The target is a ParB/Sulfiredoxin domain-containing protein.

Target sequence: MTQGLAPLISSQRFIDESRVAEKAARFDVFIVRVADVMLRGKPYRILIDGHHNLAAARHAGVEPVWRGPTSKWRRIQARTRPAVFEAFLINNLTDSDWYFVDTGEVVVDLLPLASEETP

Starting nanobody sequence: DVQLQESGGGLVQAGGSLRLSCAASGSISSFLLVGWWRQAPGKEREFVARILDDIGKHLADSVKGRFTISIDSAENTLALQMNRLKPEDTAVYYCFALDSGGYWGQGTQVTVSS

Predicted structure:
């Protein structure tokens, strides 16, 4: 297999380290929800929920419990034209940037395409 | 078509609190994403907070620790609790909901005096 795992991305850039440590001390199970997507021809895993849970699992040295999106996400995706759903996701559902979870760096390939909007 | 109506805006002194509500003609929990955006005079509309897929809460860095977003299932409303308000929070606040299309409310004015 020549492809690696798709990068994990989030609309949340920063982690509260004290919150991570608290979760790692309090819990043994860390649920993390992701959706597998294709955006501008590249695969990603979108972190729907559990950004601090993932960090806490790593801090505690345990594997997170990976979950997919809810049935609502799947239903809406299925009845939305693929290009429309992709555009929605590229805009980060929130008009904020996407960030790589592991590095905190902006996902440059998903930034708005501004070249055709110059005055 | 979904109709959204914001309420709870007003004039408040810096350091004060307000709670915004957004009522929908359909069930709030039926949307993939619900959230709040705001627009100050002469500025672009900016993200404030949202709930994705019922569980994924995200707030803009400028409001983290001060604002809380929630769904009130009993009232069928989306809420934004705004604490420790600052003059820079002055804006029209819009409710937004997404399923296969996006829907905006009319907006509610929040004015924070110094």
């Amino acid at each position: 297999m020549t492809q690696g795992l798709a990068p994990l991305i989030s609309s949340q850039r920063f982690i509260d380290e004290s919150r991570v440590a608290e979760k790692a001390a309090r819990f043994d199970v860390f649920i993390v929800r992701v959706a597998d997507v294709m955006l501008r021809g590249k695969p990603y895993r979108i972190l729907i929920d559990g950004h601090h849970n993932l960090a806490a699992a790593r801090h505690a040295g345990v594997e997170p419990v990976w979950r997919g999106p809810t049935s609502k996400w799947r239903r809406i995706q299925a009845r939305t034209r693929p290009a429309v759903f992709e555009a929605f996701l590229i805009n980060n559902l929130t008009d904020s940037d996407w960030y790589f979870v592991d590095t905190g760096e902006v996902v440059v390939d998903l930034l708005p395409l501004a070249s055709e909007e110059t005055p | 078509d979904v109709q959204l109506q914001e309420s709870g805006g007003g004039l408040v002194q810096a350091g004060g609190s307000l709670r915004l509500s957004c009522a929908a003609s359909g069930s709030i929990s039926s949307f993939l994403l619900v959230g709040w955006w705001r627009q100050a005079p002469g500025k672009e509309r900016e993200f404030v907070a949202r709930i994705l897929d019922d569980i994924g809460k995200h707030l803009a860095d400028s409001v983290k620790g001060r604002f809380t977003i929630s769904i009130d299932s009993a009232e069928n409303t989306l809420a934004l609790q705004m604490n420790r308000l600052k003059p820079e929070d002055t804006a029209v606040y819009y409710c937004f909901a997404l399923d296969s299309g996006g829907y905006w409310g009319q907006g509610t004015q929040v004015t924070v005096s110094s």

All structures and binding outcomes here are computed predictions, not experimental measurements.

## Variant 1

What do G56N and G101N do to the starting binder, numbered sequentially along its chain?

They are expected to help, and this variant becomes the incumbent, the design that further mutations build on. In the binder's CDR2 loop, Gly56 only grazes target Ile48 and Asp49. Asn56 rests against Asp49 and hydrogen-bonds to it, to target Gln12 and to the Ile48 backbone, although some neighbouring contacts are lost. Position 101 in CDR3 makes no steady contact either way, so the new amide at 56 is the likelier contributor, though neither mutation is tested alone.

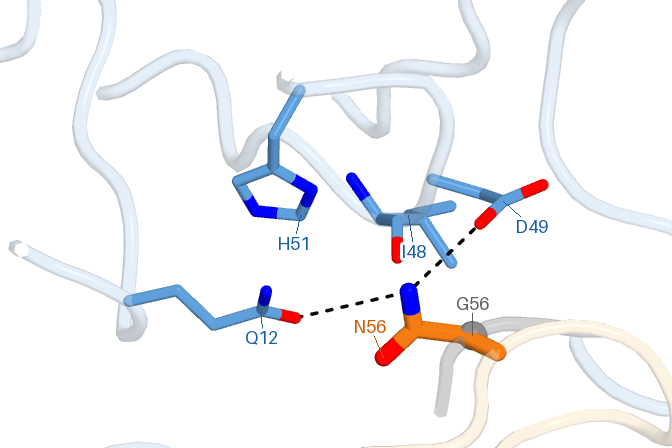
G56N beside target Gln12, Ile48 and Asp49, with the old side chain gray, the new one orange and target residues blue. In every panel, a dashed line is a polar contact in that particular model; a bond that most other predictions lack is treated as absent in the text.

## Variant 2

How do S29Y and S30D in CDR1 compare with the incumbent?

Computed binding is about the same, so neither is kept. Binder residue 29 hydrogen-bonds to target Lys72 through its backbone, which tyrosine does as serine did. Residue 30 stays at the fringe near target Ile76, while binder Leu33 loses contact with target Leu93.

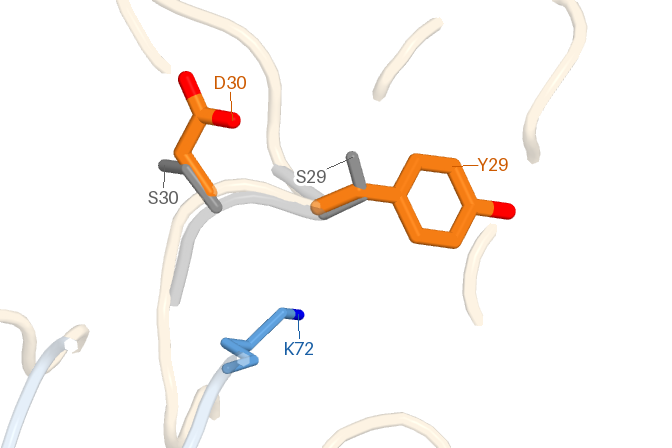
S29Y and S30D with target Lys72.

## Variant 3

What follows from I55T in CDR2?

Predicted affinity is far lower, and the incumbent stays. Binder Ile55 lies against target Asp49, but with threonine the binder cannot be placed reliably. The smaller, more polar side chain may fill that space poorly.

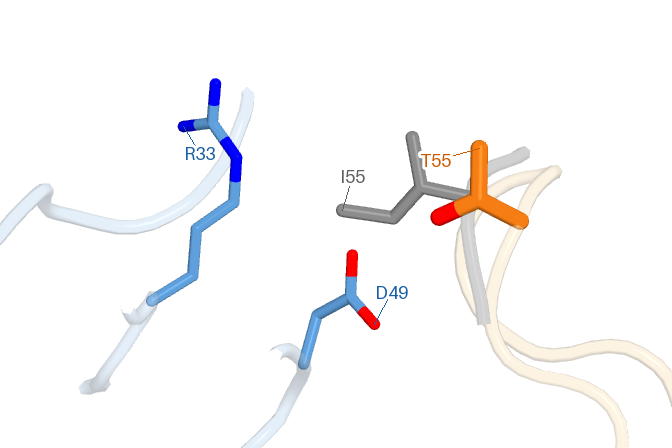
I55T with target Arg33 and Asp49.

## Variant 4

What happens when L32G in CDR1 joins D53A in CDR2?

The predicted effect is strongly negative, and both are dropped. Binder Leu32 sits against the target's hydrophobic Trp73, Ile76 and Phe85, while binder Asp53 hydrogen-bonds to target Thr70 and touches Trp73. No dependable complex emerges; losing either the nonpolar bulk or the hydrogen-bonding carboxylate could be responsible.

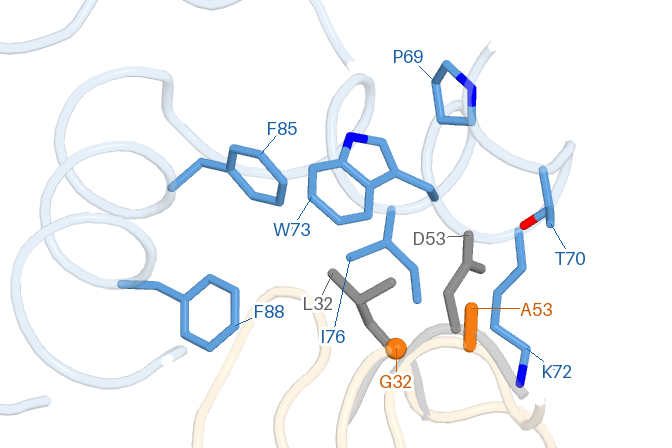
L32G and D53A laid onto the earlier pose, with target Thr70, Trp73, Ile76 and Phe85.

## Variant 5

Do D53Y and D99E change the prediction?

The pair is predicted to bind far worse and is discarded. Its position on the target is uncertain. A bulky tyrosine may not fit where binder Asp53 meets target Thr70 and Trp73. Asp99 in CDR3 only skims target Ile76, Arg79 and Thr80, but its mutation may also contribute.

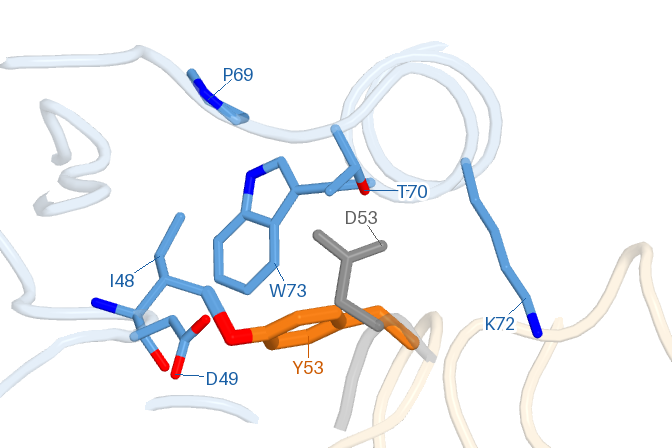
D53Y with target Thr70, Lys72 and Trp73.

## Variant 6

How does L32G fare alongside R50S in CDR2?

Computed binding goes down sharply, leaving the incumbent in place. Binder Arg50 hydrogen-bonds to target Ser11 and the Leu93 backbone, a reach serine probably lacks. Glycine again removes the leucine facing target Trp73, Ile76 and Phe85. With no trustworthy structure and no single-mutation comparison, the effects cannot be separated.

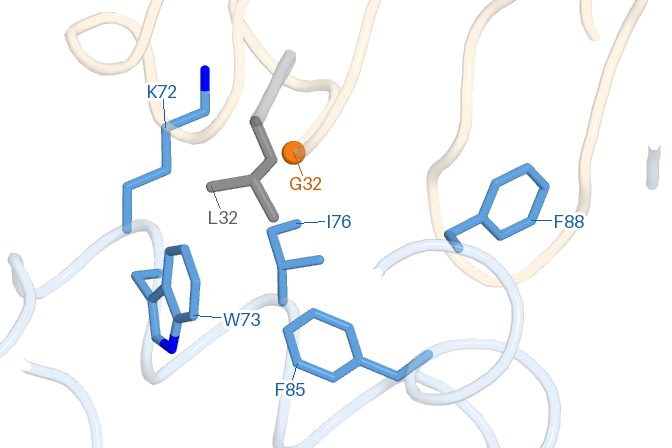
L32G with target Trp73, Ile76, Phe85 and Phe88.

## Variant 7

What does S29E do on its own?

It is expected to hurt greatly and is not kept. Binder Ser29 bonds to target Lys72 through its backbone, and glutamate might seem a good partner for lysine, yet no convincing binding arrangement appears. Since tyrosine is tolerated here in variant 2, the contacts do not explain this result.

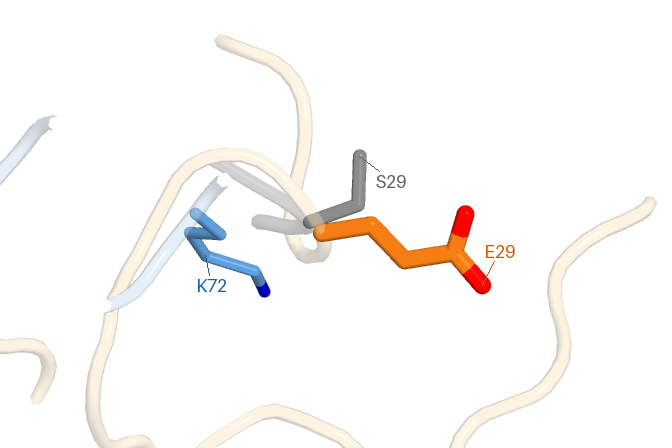
S29E with target Lys72.

## Variant 8

What is the effect of L52G in CDR2?

Predicted affinity falls far below the incumbent's, so leucine stays. Binder Leu52 nestles against target Trp73 and Leu93, whereas the glycine variant has no well-defined placement. Removing the side chain probably leaves a hydrophobic gap and may loosen the loop.

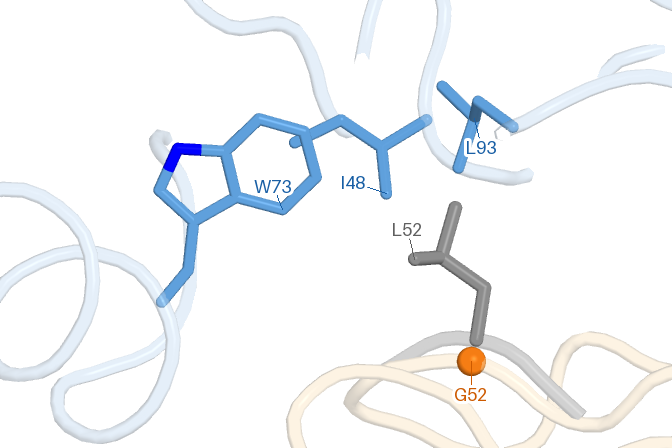
L52G laid onto the earlier pose, with target Ile48, Trp73 and Leu93.

## Variant 9

Where do F31Y in CDR1 and H58T in CDR2 leave the design?

It is predicted to bind worse, and neither is adopted. Binder Tyr31 keeps the backbone hydrogen bond to target Lys72. Binder His58 touches target Gln12 and Asp95 and hydrogen-bonds to the latter; the shorter threonine bonds to target Ser11 instead. Binder Asn56 also loses its bonds to Gln12 and Asp49, so a disturbed polar network is a plausible cause.

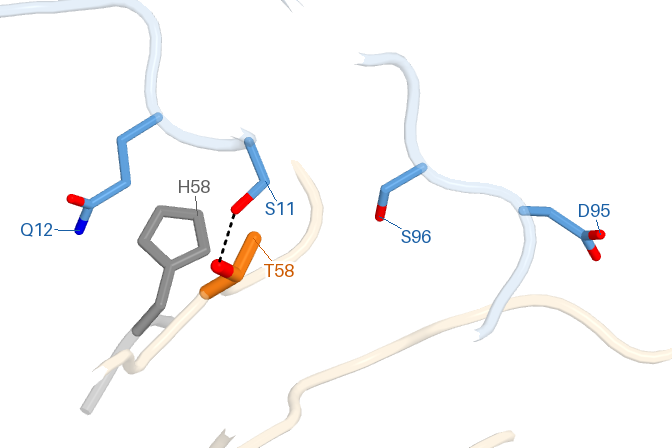
H58T with target Ser11, Gln12 and Asp95.

## Variant 10

What comes of D54T in CDR2 with S100T in CDR3?

The predicted effect is roughly neutral, and the incumbent stands. Binder Asp54's salt bridge to target Lys72 becomes a hydrogen bond, and binder Ser100's hydrogen bond to target Arg79 becomes a packing contact. Neither original interaction seems essential when threonine maintains contact.

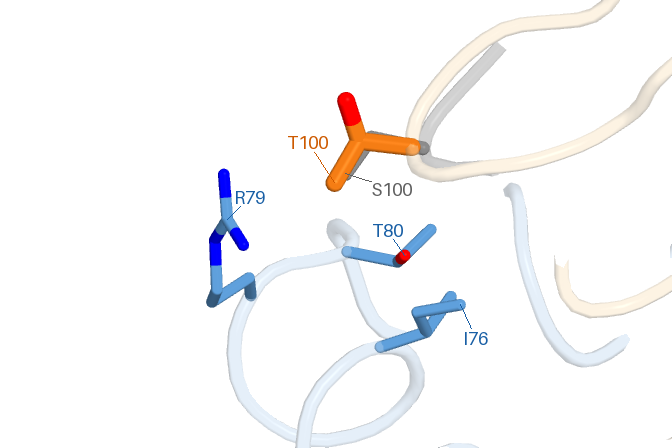
S100T with target Ile76, Arg79 and Thr80.

## Variant 11

How does the binder respond to I55T plus S100F?

Computed binding drops steeply, and both are set aside. The incumbent's Ile55 meets target Asp49 and its Ser100 bonds to target Arg79, but the variant's contacts cannot be read with confidence. I55T alone already gives a large predicted loss, so this says little about phenylalanine at 100.

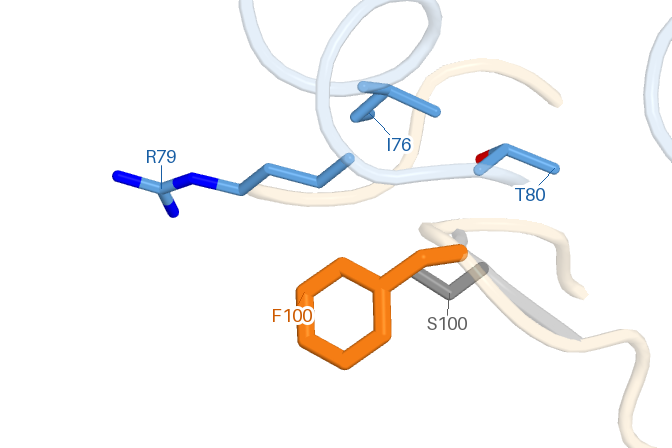
S100F with target Ile76, Arg79 and Thr80.

## Variant 12

What does D54E do to the incumbent?

Its predicted effect is strongly negative, so aspartate remains. Binder Asp54 forms a salt bridge with target Lys72. Glutamate keeps the charge and adds only a methylene group, yet no reliable complex results. Length may matter in this loop, but the contacts give no clear explanation.

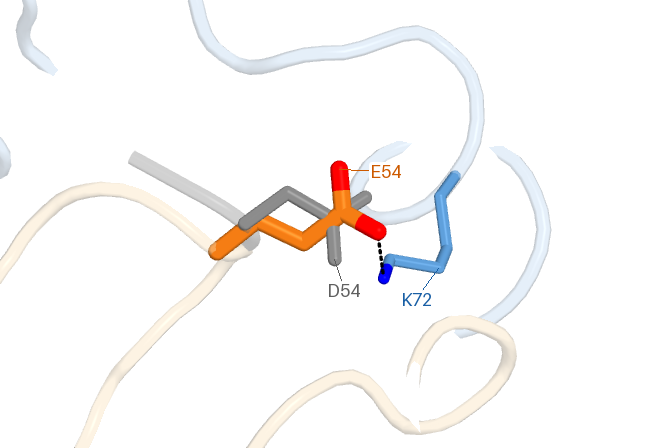
D54E with target Lys72.

## Variant 13

What if D54E comes with the reversion N56G?

Predicted affinity is lower than the incumbent's, and neither is carried forward. Binder Glu54 does form the salt bridge with target Lys72 here, so glutamate can fit. Gly56 gives up asparagine's hydrogen bonds to target Gln12, Ile48 and Asp49, while binder His58 regains one to target Ser11. The loss is milder than with D54E alone, perhaps because glycine lets the loop adjust.

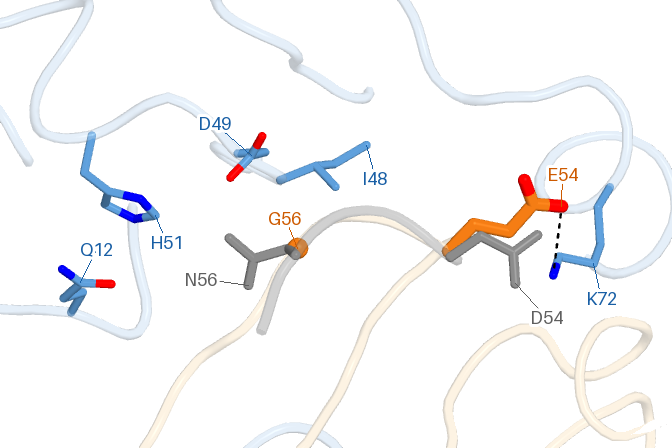
D54E and N56G with target Gln12, Ile48, Asp49 and Lys72.

## Variant 14

How do L98R and D99E in CDR3 perform?

They are expected to hurt badly, and both are rejected. Binder Leu98 leans on target Phe88, while binder Asp99 is peripheral. The variant has no settled placement. Arginine's charge probably suits this hydrophobic surface poorly, although D99E is never tested alone and may share the blame.

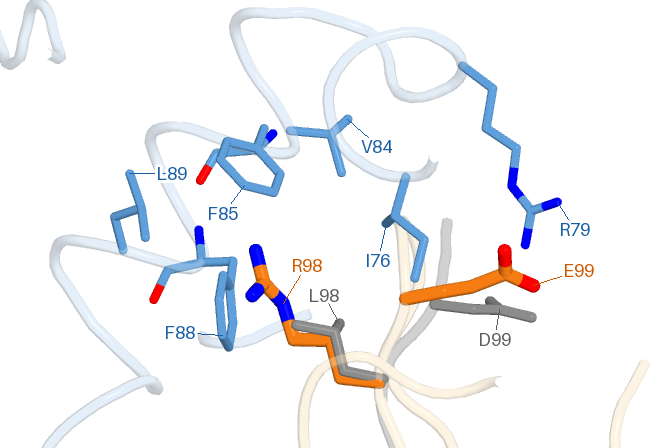
L98R and D99E laid onto the earlier pose, with target Arg79, Val84, Phe85 and Phe88.

## Variant 15

What is the outcome of I55G?

The variant is predicted to bind far worse and is not retained. Glycine removes the side chain lying against target Asp49, and the modelled complex becomes unreliable. As with threonine, lost packing is a reasonable guess.

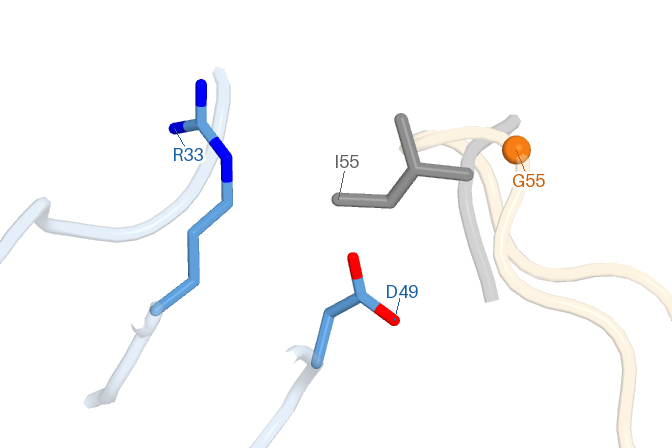
I55G laid onto the earlier pose, with target Arg33 and Asp49.

## Variant 16

And what of I55Y?

Computed binding goes far down, so isoleucine stays. No credible structure shows what replaces its contact with target Asp49. With threonine, glycine and tyrosine all disfavored, the position seems to need isoleucine's particular shape and nonpolar character more than sheer bulk.

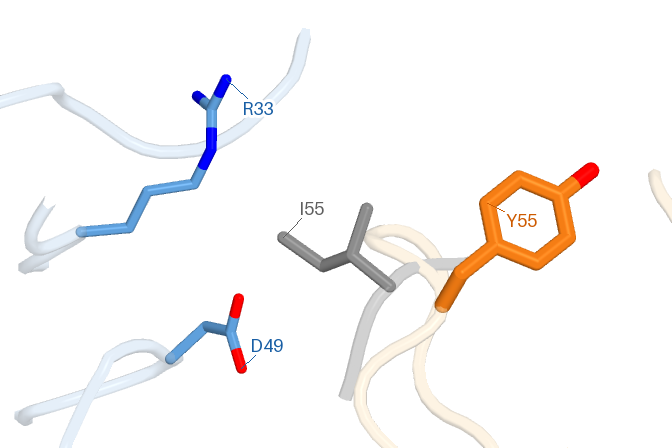
I55Y laid onto the earlier pose, with target Arg33 and Asp49.

## Variant 17

What happens with L98F?

Predicted affinity is far higher, and this becomes the incumbent. Where binder Leu98 lies against only target Phe88, Phe98 also reaches Val84 and Phe85. The broad aromatic ring probably covers this hydrophobic helical surface more fully. Binder Leu32, Arg50 and Asp61 gain packing against target Phe88, Leu93 and Phe14, respectively, although binder Asp53 and Asn56 lose some hydrogen bonds.

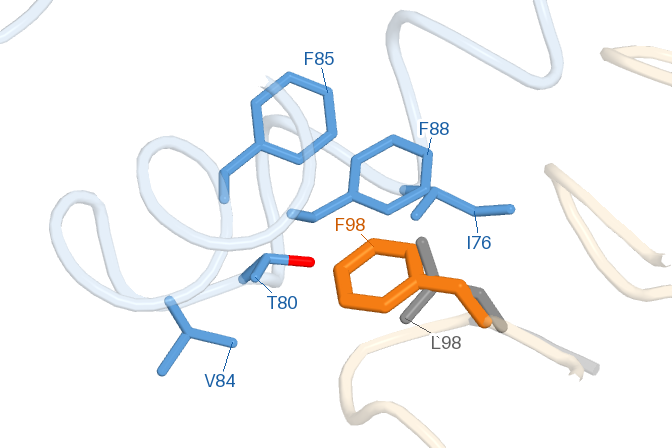
L98F with target Val84, Phe85 and Phe88.

## Variant 18

Does S100T alone alter the new incumbent?

Computed binding is essentially unchanged, so serine stays. As in variant 10, a hydrogen bond to target Arg79 gives way to packing, suggesting that either small hydroxyl side chain serves.

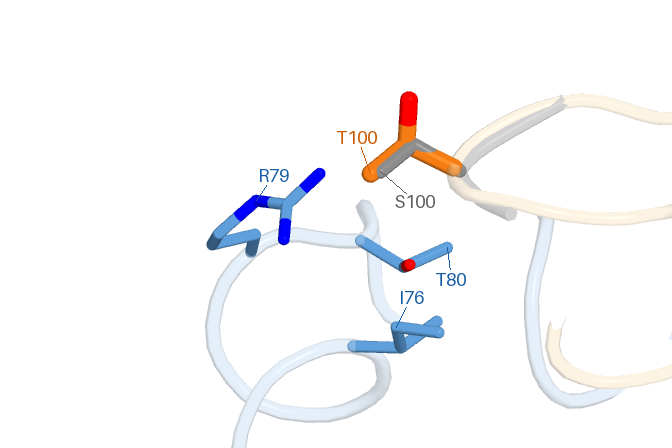
S100T with target Ile76, Arg79 and Thr80.

## What the predictions favor

The best design is variant 17, carrying G56N, L98F and G101N. It is predicted to bind far better than the start, with moderate confidence in the modelled interface.

Final sequence: DVQLQESGGGLVQAGGSLRLSCAASGSISSFLLVGWWRQAPGKEREFVARILDDINKHLADSVKGRFTISIDSAENTLALQMNRLKPEDTAVYYCFAFDSNGYWGQGTQVTVSS

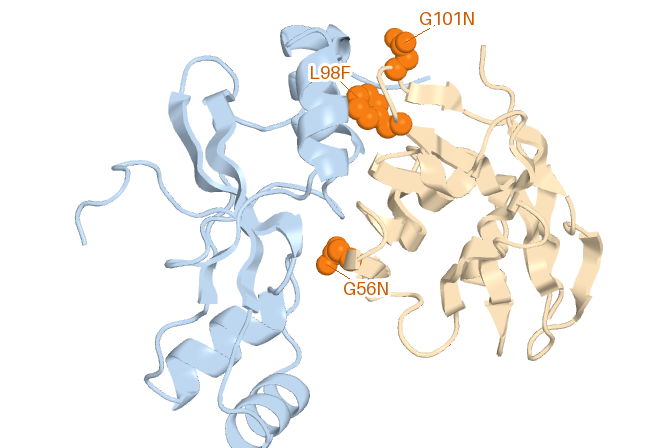
The final complex, with the target pale blue, the binder pale orange and side chains that differ from the start as orange spheres.

The predictions favor hydrophobic cover over the target's Trp73, Ile76, Val84, Phe85, Phe88 and Leu93. Binder Phe98 gives the clearest gain, working beside leucines at 32, 33 and 52.

Around that patch, they favor a closely fitted CDR2: binder Ile55 and Asn56 against target Asp49, Asp53 bonding to target Thr70, Asp54 pairing with target Lys72, Arg50 reaching target Leu93, and His58 meeting target Gln12 and Asp95. Support for positions 32, 50, 53, 56 and 58 comes only from paired mutations, and for 33 only from contacts. Threonine appears acceptable at 54 and 100.

They argue against glycine at binder position 52, replacing Ile55, and glutamate at 29 or 54. Less directly, they also disfavor glycine at 32 and arginine at 98, where the target presents a nonpolar surface.